Side-chain edits in a minibinder against a GIY-YIG nuclease family protein

How does a small protein cover a surface that is greasy in one place and charged right beside it? That was the problem posed by this site on a GIY-YIG nuclease family protein from the Sinorhizobium/Ensifer group, where exposed tryptophan, leucine and alanine side chains lay among lysines, arginines and other polar groups. Every structure and every change in binding described here was computed, and none was measured at the bench.

The target had this sequence: MELKIEAVSGIYEIRHLASNTAYVGRTVNLKKRRCQHYSALAYGRHSNKSMQRDYDASREGKSAFLFSVLEYGEPDHLAELEQAYISSGNYRYNRSNDALSGCGVGEGHHRYSGTFKTPWGEFPSSYQAASGSEGLMSQAAVWLVCGNPERAITRKAYGKSRYLMTTFDESVVGKRWSDLGFGFIEKANEQH

The starting binder, 63 residues long, had this one: MSEEFRAQVRQAAEELLDMDSDYVPLYDENGVPHDVYVFEEGGRTIVLVYNHKTEEFVDIFEL

Modelled complex:
């Protein structure tokens, strides 16, 4: 029987009991985040490779890790709270090398609000921006491109993009997405 | 999941691999937000889909 975790905002830890190694994160939904962590570990695909390695080495499955709420907090303050825990140095999974551990930068940073800037307009969501492209770009493509506008356009990206192949010839290879007018304008308040 | 949304998820997973990223949010035709995760290991590509409304993983598949 699992303890009930409320679907509210807060700071949590997930701790490997045998080694006393822990990961700290923030979320706007503690119940969802707990489910995400345990499901990813059980499927063998957790983004933190050190956590996945420790899970796979354990014979106890989910019982090898304990999810705990460290504190509840308003969404607007979660980033500052999380940073304080990370800076304490007590959360060694957060310090793992991404090449070895897969410790995801995305766990602590989300872009839920802001403006998607595209050559065909500005939109409050990637969904609306994709709809405005009239089939030339997907939601995912808009989100990824607008979130990474300094990325250079590769020959592979050109060959896989209906937008690029429809709008440009191969001379676009080597330009940045920001050169074409893609970007993201963050609002003052971020949510997680 | 509808067949139309499954196609969007598969496309999103391929775009994640092409851009060397492992996560993207995606809305279905009813406006329901999902998270799409992609993992690569041993030549296998695994996709996980989380539905924010039902608060469950609603799909897992290999590309």
């Amino acid at each position: 029987m699992e303890l009930k975790i409320e679907a509210v905002s807060g700071i949590y830890e997930i701790r490997h009991l045998a080694s006393n190694t822990a990961y700290v994160g923030r979320t706007v939904n503690l119940k969802k985040r707990r489910c995400q962590h345990y499901s990813a570990l059980a499927y063998g695909r957790h983004s933190n490779k050190s956590m996945q390695r420790d899970y796979d080495a354990s014979r106890e499955g989910k019982s090898a890790f304990l999810f705990s709420v460290l504190e509840y907090g308003e969404p607007d303050h979660l980033a500052e709270l999380e940073q304080a825990y990370i800076s304490s140095g007590n959360y060694r999974y957060n310090r793992s090398n991404d090449a070895l551990s897969g410790c995801g930068v995305g766990e602590g940073h989300h872009r839920y609000s802001g403006t998607f800037k595209t050559p065909w307009g500005e939109f409050p969501s990637s969904y609306q921006a994709a709809s405005g492209s009239e089939g030339l770009m997907s939601q995912a493509a808009v989100w990824l491109v607008c979130g990474n506008p300094e990325r250079a356009i590769t020959r592979k990206a050109y060959g896989k993009s209906r937008y690029l192949m429809t709008t440009f010839d191969e001379s676009v290879v080597g330009k940045r997405w920001s050169d074409l007018g893609f970007g993201f304008i963050e609002k003052a308040n971020e949510q997680h | 999941m509808s067949e139309e949304f499954r196609a969007q998820v598969r496309q999103a997973a391929e775009e994640l691999l092409d851009m060397d990223s492992d996560y993207v949010p995606l809305y279905d035709e009813n406006g329901v937000p999902h998270d799409v995760y992609v993992f690569e290991e041993g030549g296998r590509t695994i996709v996980l889909v989380y539905n924010h409304k039902t608060e469950e993983f609603v799909d897992i598949f290999e590309l």

In the starting model, the binder's first helix ran along the target's Gln139, Ala141 and Leu144, while its first strand lay against the target's Trp143, Ala140, Gln139 and Tyr127. Each variant was made from the running best and ranked against it, with the starting design first in that role.

We began with Glu55Phe, in the binder's fourth strand, where the glutamate had no lasting contact with the target. The variant's predicted affinity, compared with that of the running best, was about the same. The new ring rested on the target's Lys32, but the binder shifted and its Tyr23 lost contact with the target's Trp143. The gain and the loss may have cancelled, and the edit was not kept.

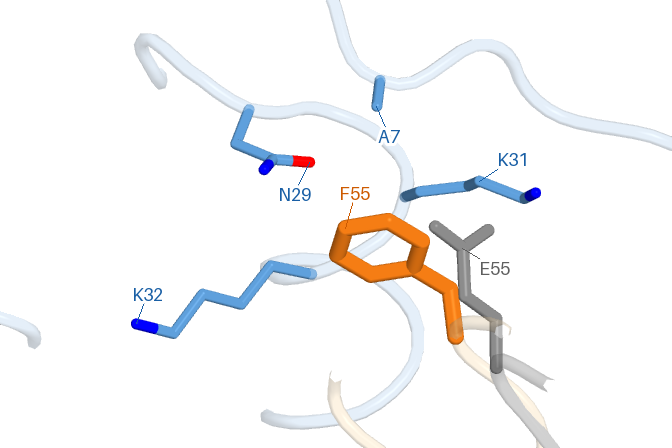
Glu55Phe is shown near the target's Asn29, Lys31 and Lys32, with the old side chain in gray, the new one in orange and target residues in blue. In every panel, a dashed line is a polar contact in that particular model; the discussion ignores those that don't recur across predictions.

Next came Leu16Phe, in the first helix, where the leucine had been in contact with the target's Leu144. After this edit, the binder showed a loss in predicted affinity. It could not be placed on the target with confidence, so there were no new contacts to read. Both side chains are hydrophobic, which suggested that the trouble lay in the size or rigidity of the ring. The leucine stayed.

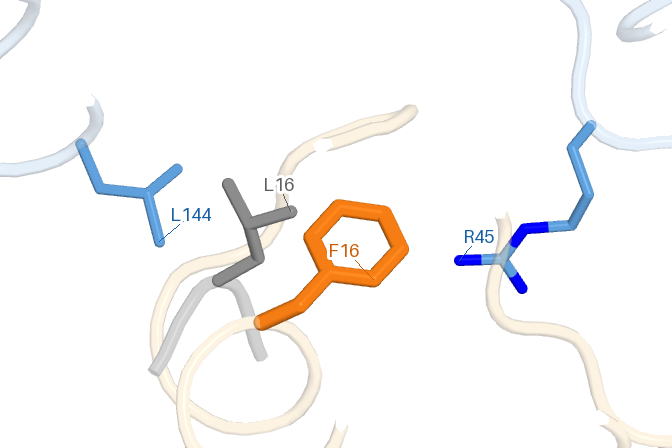
Leu16Phe is shown with the target's Arg45 and Leu144.

One residue back, we had Glu15Gln. The glutamate had rested on the target's Ala141 and formed hydrogen bonds to that residue's backbone and to Ser138. The computed outcome for binding was a decline, and the binder's position became uncertain. Glutamine has nearly the same shape but no charge, so a carboxylate was plausibly the better hydrogen-bond acceptor at the start of this target helix. The starting design remained the running best.

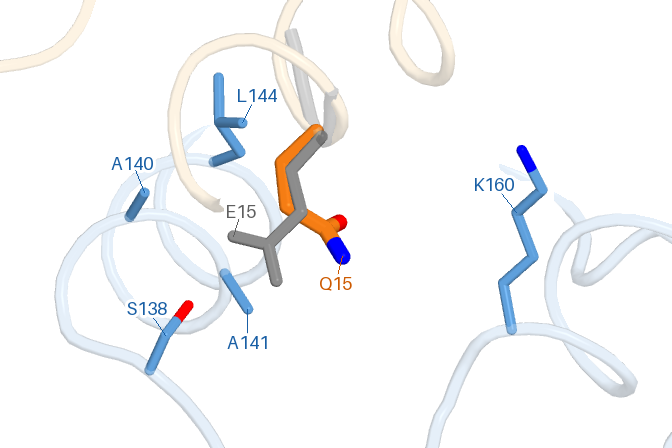
Glu15Gln is laid onto the earlier design's pose, beside the target's Ser138, Ala140 and Ala141.

Phe57Met and Ile60Glu came together, both in the fourth strand. The phenylalanine had leaned on the target's Gln36, while the isoleucine had no regular partner. Predicted affinity after the pair was improved. Neither new side chain held a steady contact, but the binder moved, bringing its Tyr37 against Gln36 and giving up the hydrogen bond from its Glu15 to the target's Ala141 backbone. Those contacts did not explain the gain, and neither edit could be credited alone. Both were carried forward in the new running best.

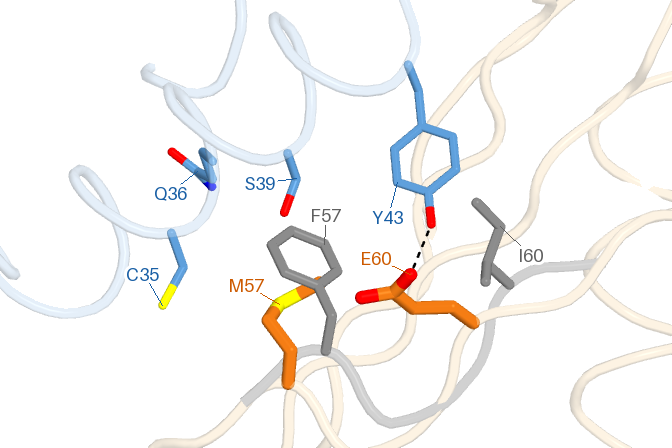
Phe57Met and Ile60Glu are shown with the target's Cys35, Gln36, Ser39 and Tyr43.

In the second strand, Glu41Phe replaced a glutamate that made no consistent contact with the target. After this edit, the modelled affinity was far lower, and no reliable arrangement of the complex emerged. The contacts offered no explanation, although a large ring in place of a charge might have disturbed the binder's own surface or its approach to the target. The edit was dropped.

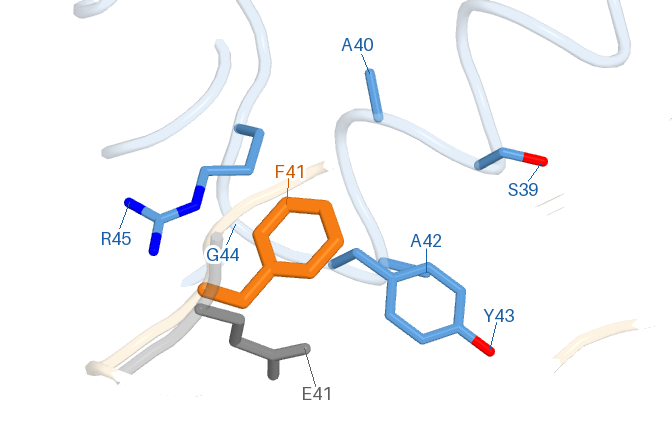
Glu41Phe is laid onto the earlier design's pose, near the target's Ala42, Tyr43 and Arg45.

Leu16Ala brought us back to the binder leucine that lay against the target's Leu144. This variant's affinity was predicted to be higher than that of the running best. The alanine still reached Leu144 in a shifted pose, although the binder's Gln8 and Tyr37 lost their hydrogen bonds to the target's Gln139 and Gln36, and its Asp18 stopped packing against the target's Lys160. Taken with the phenylalanine result, this suggested a tight spot where a methyl group let the helix settle more comfortably. The alanine was carried forward.

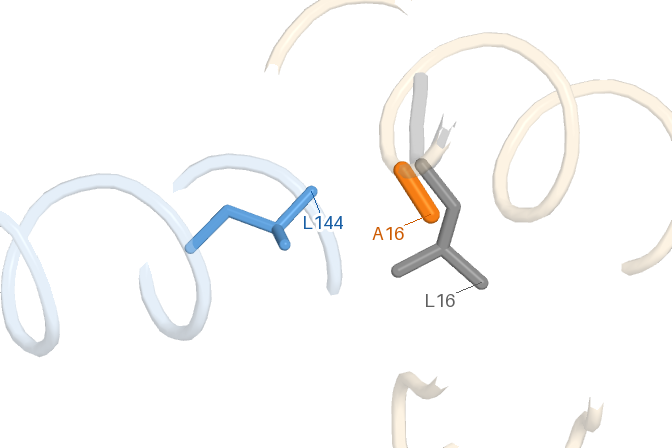
Leu16Ala is shown beside the target's Leu144, with the old binder laid onto the new pose.

Ala16Lys then exchanged that methyl group, still facing the target's Leu144, for a long chain ending in an amine. The binder showed a large loss in expected affinity and had no trustworthy pose. The likely reading was that lysine brought too much bulk, along with a charge that is costly to bury against a leucine. The alanine stayed.

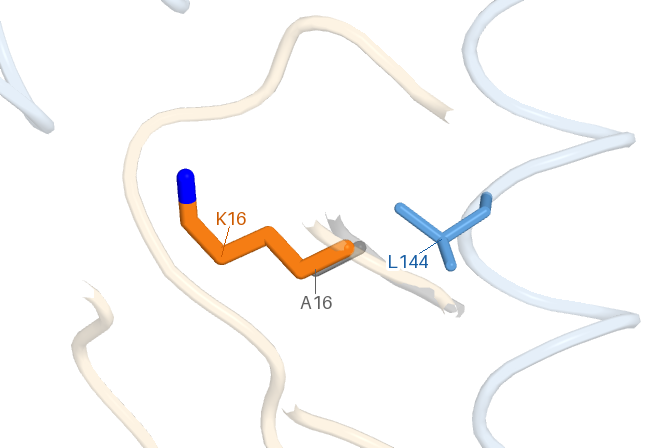
Ala16Lys is laid onto the earlier design's pose, next to the target's Leu144.

With Tyr37Gln we moved to the second strand, where the tyrosine had covered the target's Cys35 and Gln36. The predicted outcome for binding was essentially no change. The glutamine only grazed the target's Cys35, Tyr38 and Ser39. As the pose adjusted, the binder's Asp18 regained its packing against Lys160, and its Met57 lost a contact it had by then made with the target's Lys32. The ring seemed to contribute little that could not be made up elsewhere, and the running best stood.

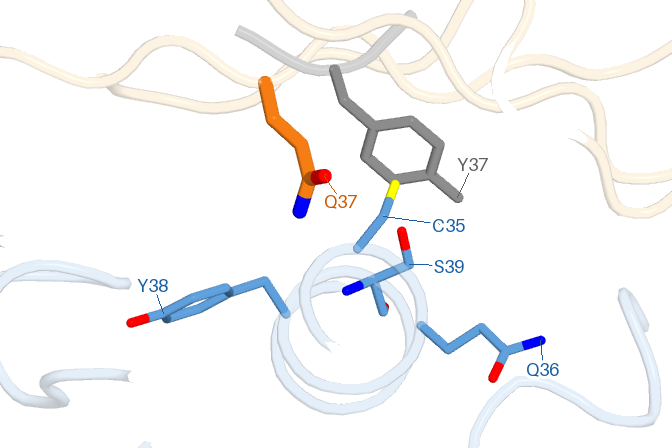
Tyr37Gln is shown with the target's Cys35, Gln36, Tyr38 and Ser39.

Tyr23Thr concerned a tyrosine in the first strand, which lay against the target's Tyr43 and Trp143. Computed affinity after this edit was greatly reduced. The threonine scarcely reached Trp143, and in the altered pose the binder's Ala16 came away from the target's Leu144 and its Met57 from Lys32. A short, branched side chain probably could not replace a broad ring against these aromatic residues, and the effect appeared to spread across the interface. The tyrosine was retained.

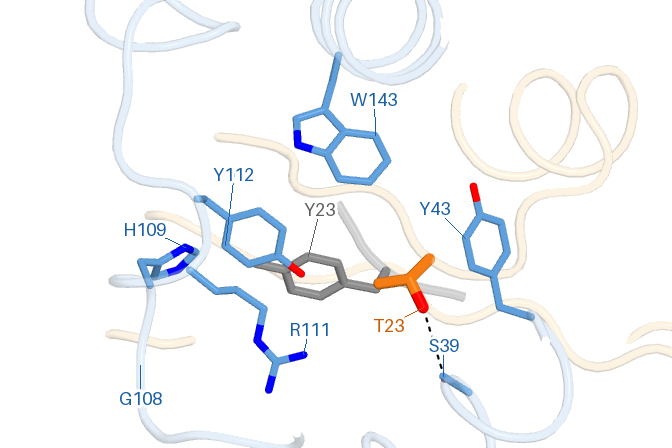
Tyr23Thr is shown among the target's Tyr43, Arg111, Tyr112 and Trp143.

Another pair followed, Tyr50Ile in the third strand and Glu60Val in the fourth. The tyrosine had touched the target's Lys32, and the glutamate had no steady partner. After these edits, the predicted affinity was about the same. The binder repositioned, with the isoleucine meeting the target's Cys103, the valine brushing its Cys35, and the binder's Tyr37 reaching the target's Arg45. This looked like an exchange of comparable contacts, though opposing effects of the two edits could not be excluded. Neither was kept.

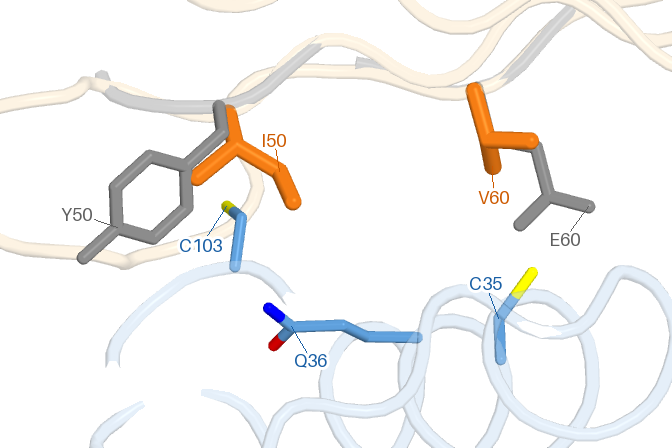
Tyr50Ile and Glu60Val are shown with the target's Cys35, Gln36 and Cys103, the old binder laid onto the new pose.

Ala16Pro was then combined with Tyr27Phe. The alanine had sat against the target's Leu144, while the tyrosine, in the first strand, had packed against the target's Tyr127 and hydrogen-bonded through its backbone to Gln139. The variant's modelled affinity was far lower than that of the running best, and its placement was unresolved. Proline lacks the backbone NH that a helix relies on, which made it the natural suspect, but the lost tyrosine hydroxyl was never tested alone. Both edits were discarded.

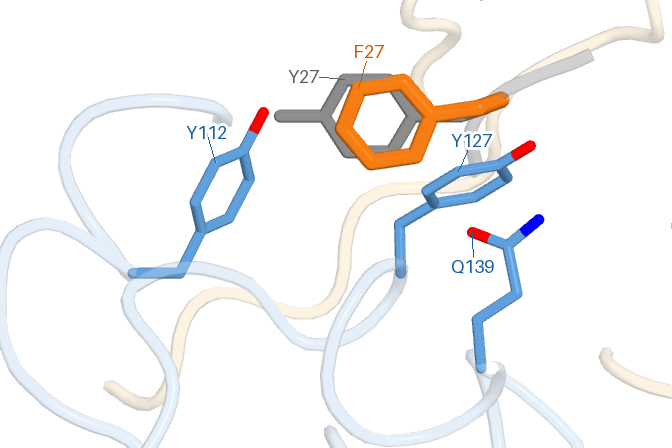
Tyr27Phe is laid onto the earlier design's pose, with the target's Tyr112, Tyr127 and Gln139.

The next variant joined Asp20Leu to Tyr27Asn. The aspartate, in the loop after the first helix, had only skimmed the target's Arg151, and the tyrosine had the same partners as before, Tyr127 and Gln139. After these edits, the binder showed a large loss in predicted affinity. The leucine packed against Arg151, the asparagine still met Tyr127, and the binder's Val24 reached the target's Leu144. However, the shifted strand lost its backbone hydrogen bond to Gln139, as well as the packing of its Leu26 on that residue. That loosening may have outweighed the new contacts, though the blame could not be assigned to either edit. Neither went forward.

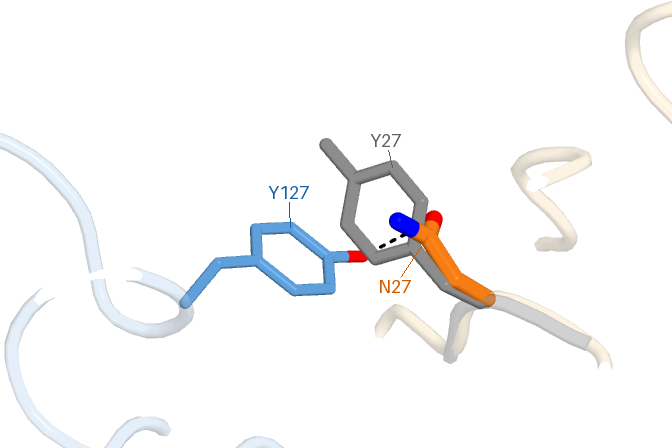
Tyr27Asn is shown beside the target's Tyr127, with the old binder laid onto the new pose.

Tyr37Phe took just the hydroxyl from the binder ring that lay over the target's Cys35 and Gln36. The computed outcome for binding was no real change. The pose moved, leaving the phenylalanine in only faint contact with the target's Cys35 and Ser39. Since glutamine had also been accepted here, neither the ring nor its hydroxyl seemed essential. The running best kept its tyrosine.

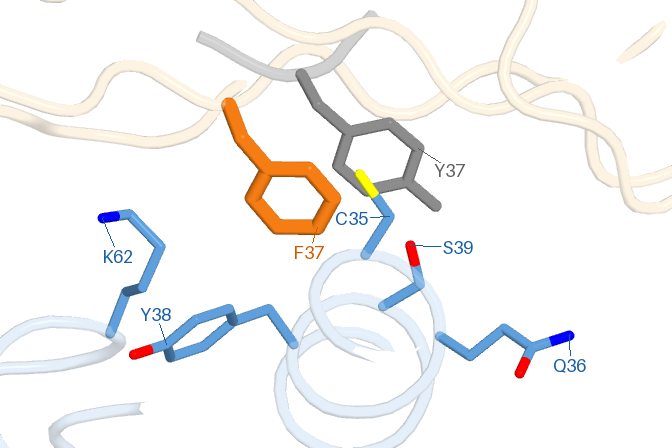
Tyr37Phe is shown with the target's Cys35, Gln36, Ser39 and Lys62.

Back in the loop after the first helix, Ser21Ile replaced a serine that hardly reached the target's Tyr43 and Leu144. Expected affinity after this edit was improved. In the adjusted pose, the isoleucine nestled against the target's Leu144 and Arg151. A larger, nonpolar side chain probably covered surface that serine had left open, since even arginine offers a hydrocarbon stretch below its charged tip. This variant became the running best.

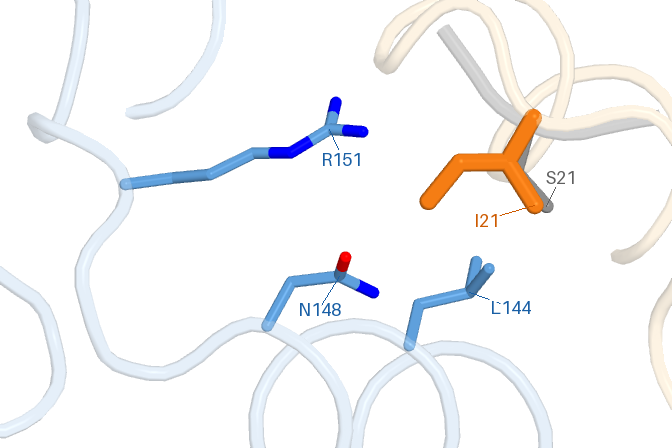
Ser21Ile is shown with the target's Leu144, Asn148 and Arg151, the old binder laid onto the new pose.

Ala12Gly removed a methyl group from the first helix, where it had been in slight contact with the target's Ala140. After this edit, the predicted affinity was higher. The glycine touched Ala140 just as lightly, but elsewhere the binder's Gln8 recovered its hydrogen bond to the target's Gln139, and its Tyr37 and Phe39 gained contacts with the target's Ser39 and Lys62, respectively. Glycine usually costs a helix some stability, so the extra room may have repaid that cost by letting other side chains fit better. The edit was carried forward.

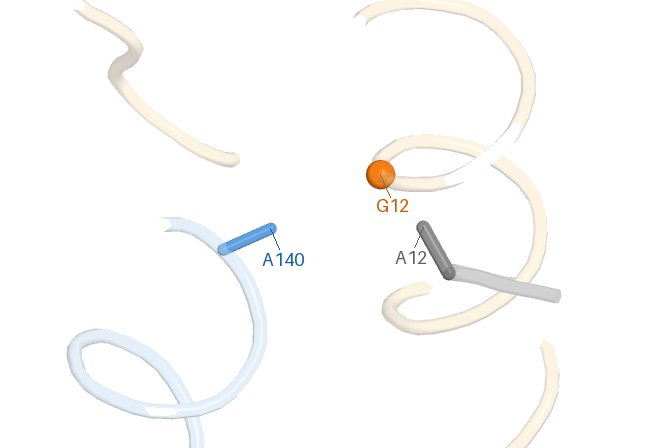
Ala12Gly is shown opposite the target's Ala140.

Glu60Lys reversed a charge in the fourth strand, where the glutamate had by now formed a salt bridge with the target's Lys31. The variant's computed affinity, compared with that of the running best, was about the same. The lysine found no stable partner, and as the binder shifted, its Ile21 left the target's Tyr43 and its Tyr37 left Cys35 and Ser39. Salt bridges open to water often contribute little, which might explain the tolerance, though it was unclear why the other losses went unpunished. The glutamate stayed.

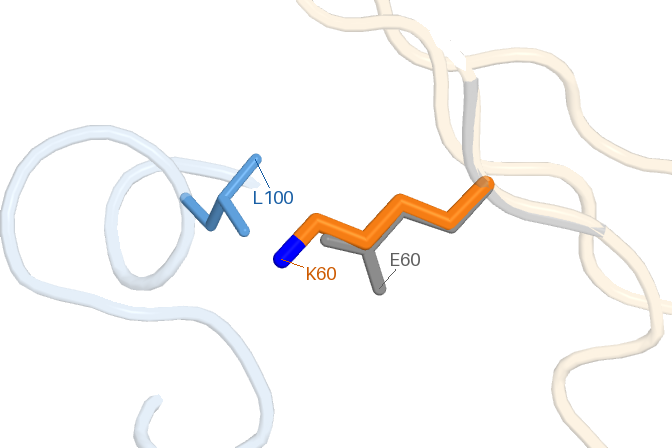
Glu60Lys is shown with the target's Leu100, the old binder laid onto the new pose.

The best design overall thus carried Ala12Gly, Leu16Ala, Ser21Ile, Phe57Met and Ile60Glu. It was predicted to bind far better than the starting design, and its interface was modelled with confidence.

Its sequence was: MSEEFRAQVRQGAEEALDMDIDYVPLYDENGVPHDVYVFEEGGRTIVLVYNHKTEEMVDEFEL

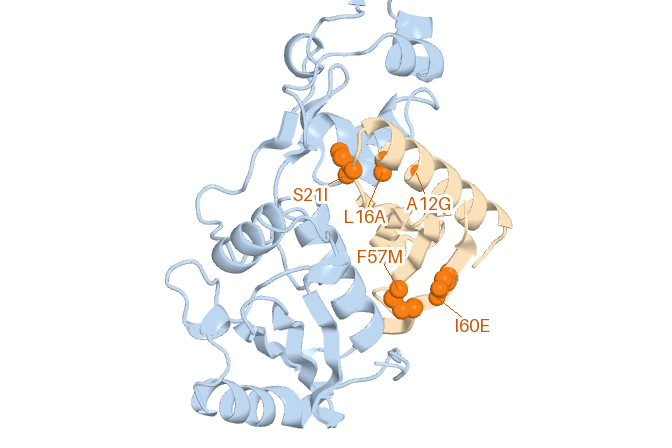
The whole final complex is shown with the target in pale blue, the binder in pale orange and the side chains that differ from the start as orange spheres.

So what did this target want from a binder? The predictions favored a close fit around the target helix that carries Gln139, Ala140, Trp143 and Leu144. On the binder's first helix, that meant small residues, glycine at position 12 and alanine at 16, with glutamate rather than glutamine at 15 to hydrogen-bond to the target's Ser138. In the following loop, it meant a hydrophobic isoleucine at 21, against the target's Leu144 and Arg151. The binder's Asp18, paired with the target's Lys156 and Lys160, and its Met19, on Leu144, also belonged to this interface, but were never varied.

On the binder's first strand, the predictions favored an aromatic side chain at 23 against the target's Trp143. They were also consistent with keeping tyrosine at 27, with its backbone hydrogen bond to the target's Gln139, although that position was only ever edited alongside another. Binder positions 37, 50, 55 and 60 appeared more forgiving, and methionine at 57 and glutamate at 60 earned their places only as a pair. What the predictions argued against was bulk, positive charge and probably proline at 16, losing the carboxylate at 15, shrinking the ring at 23 to threonine, and replacing the glutamate at 41 with phenylalanine.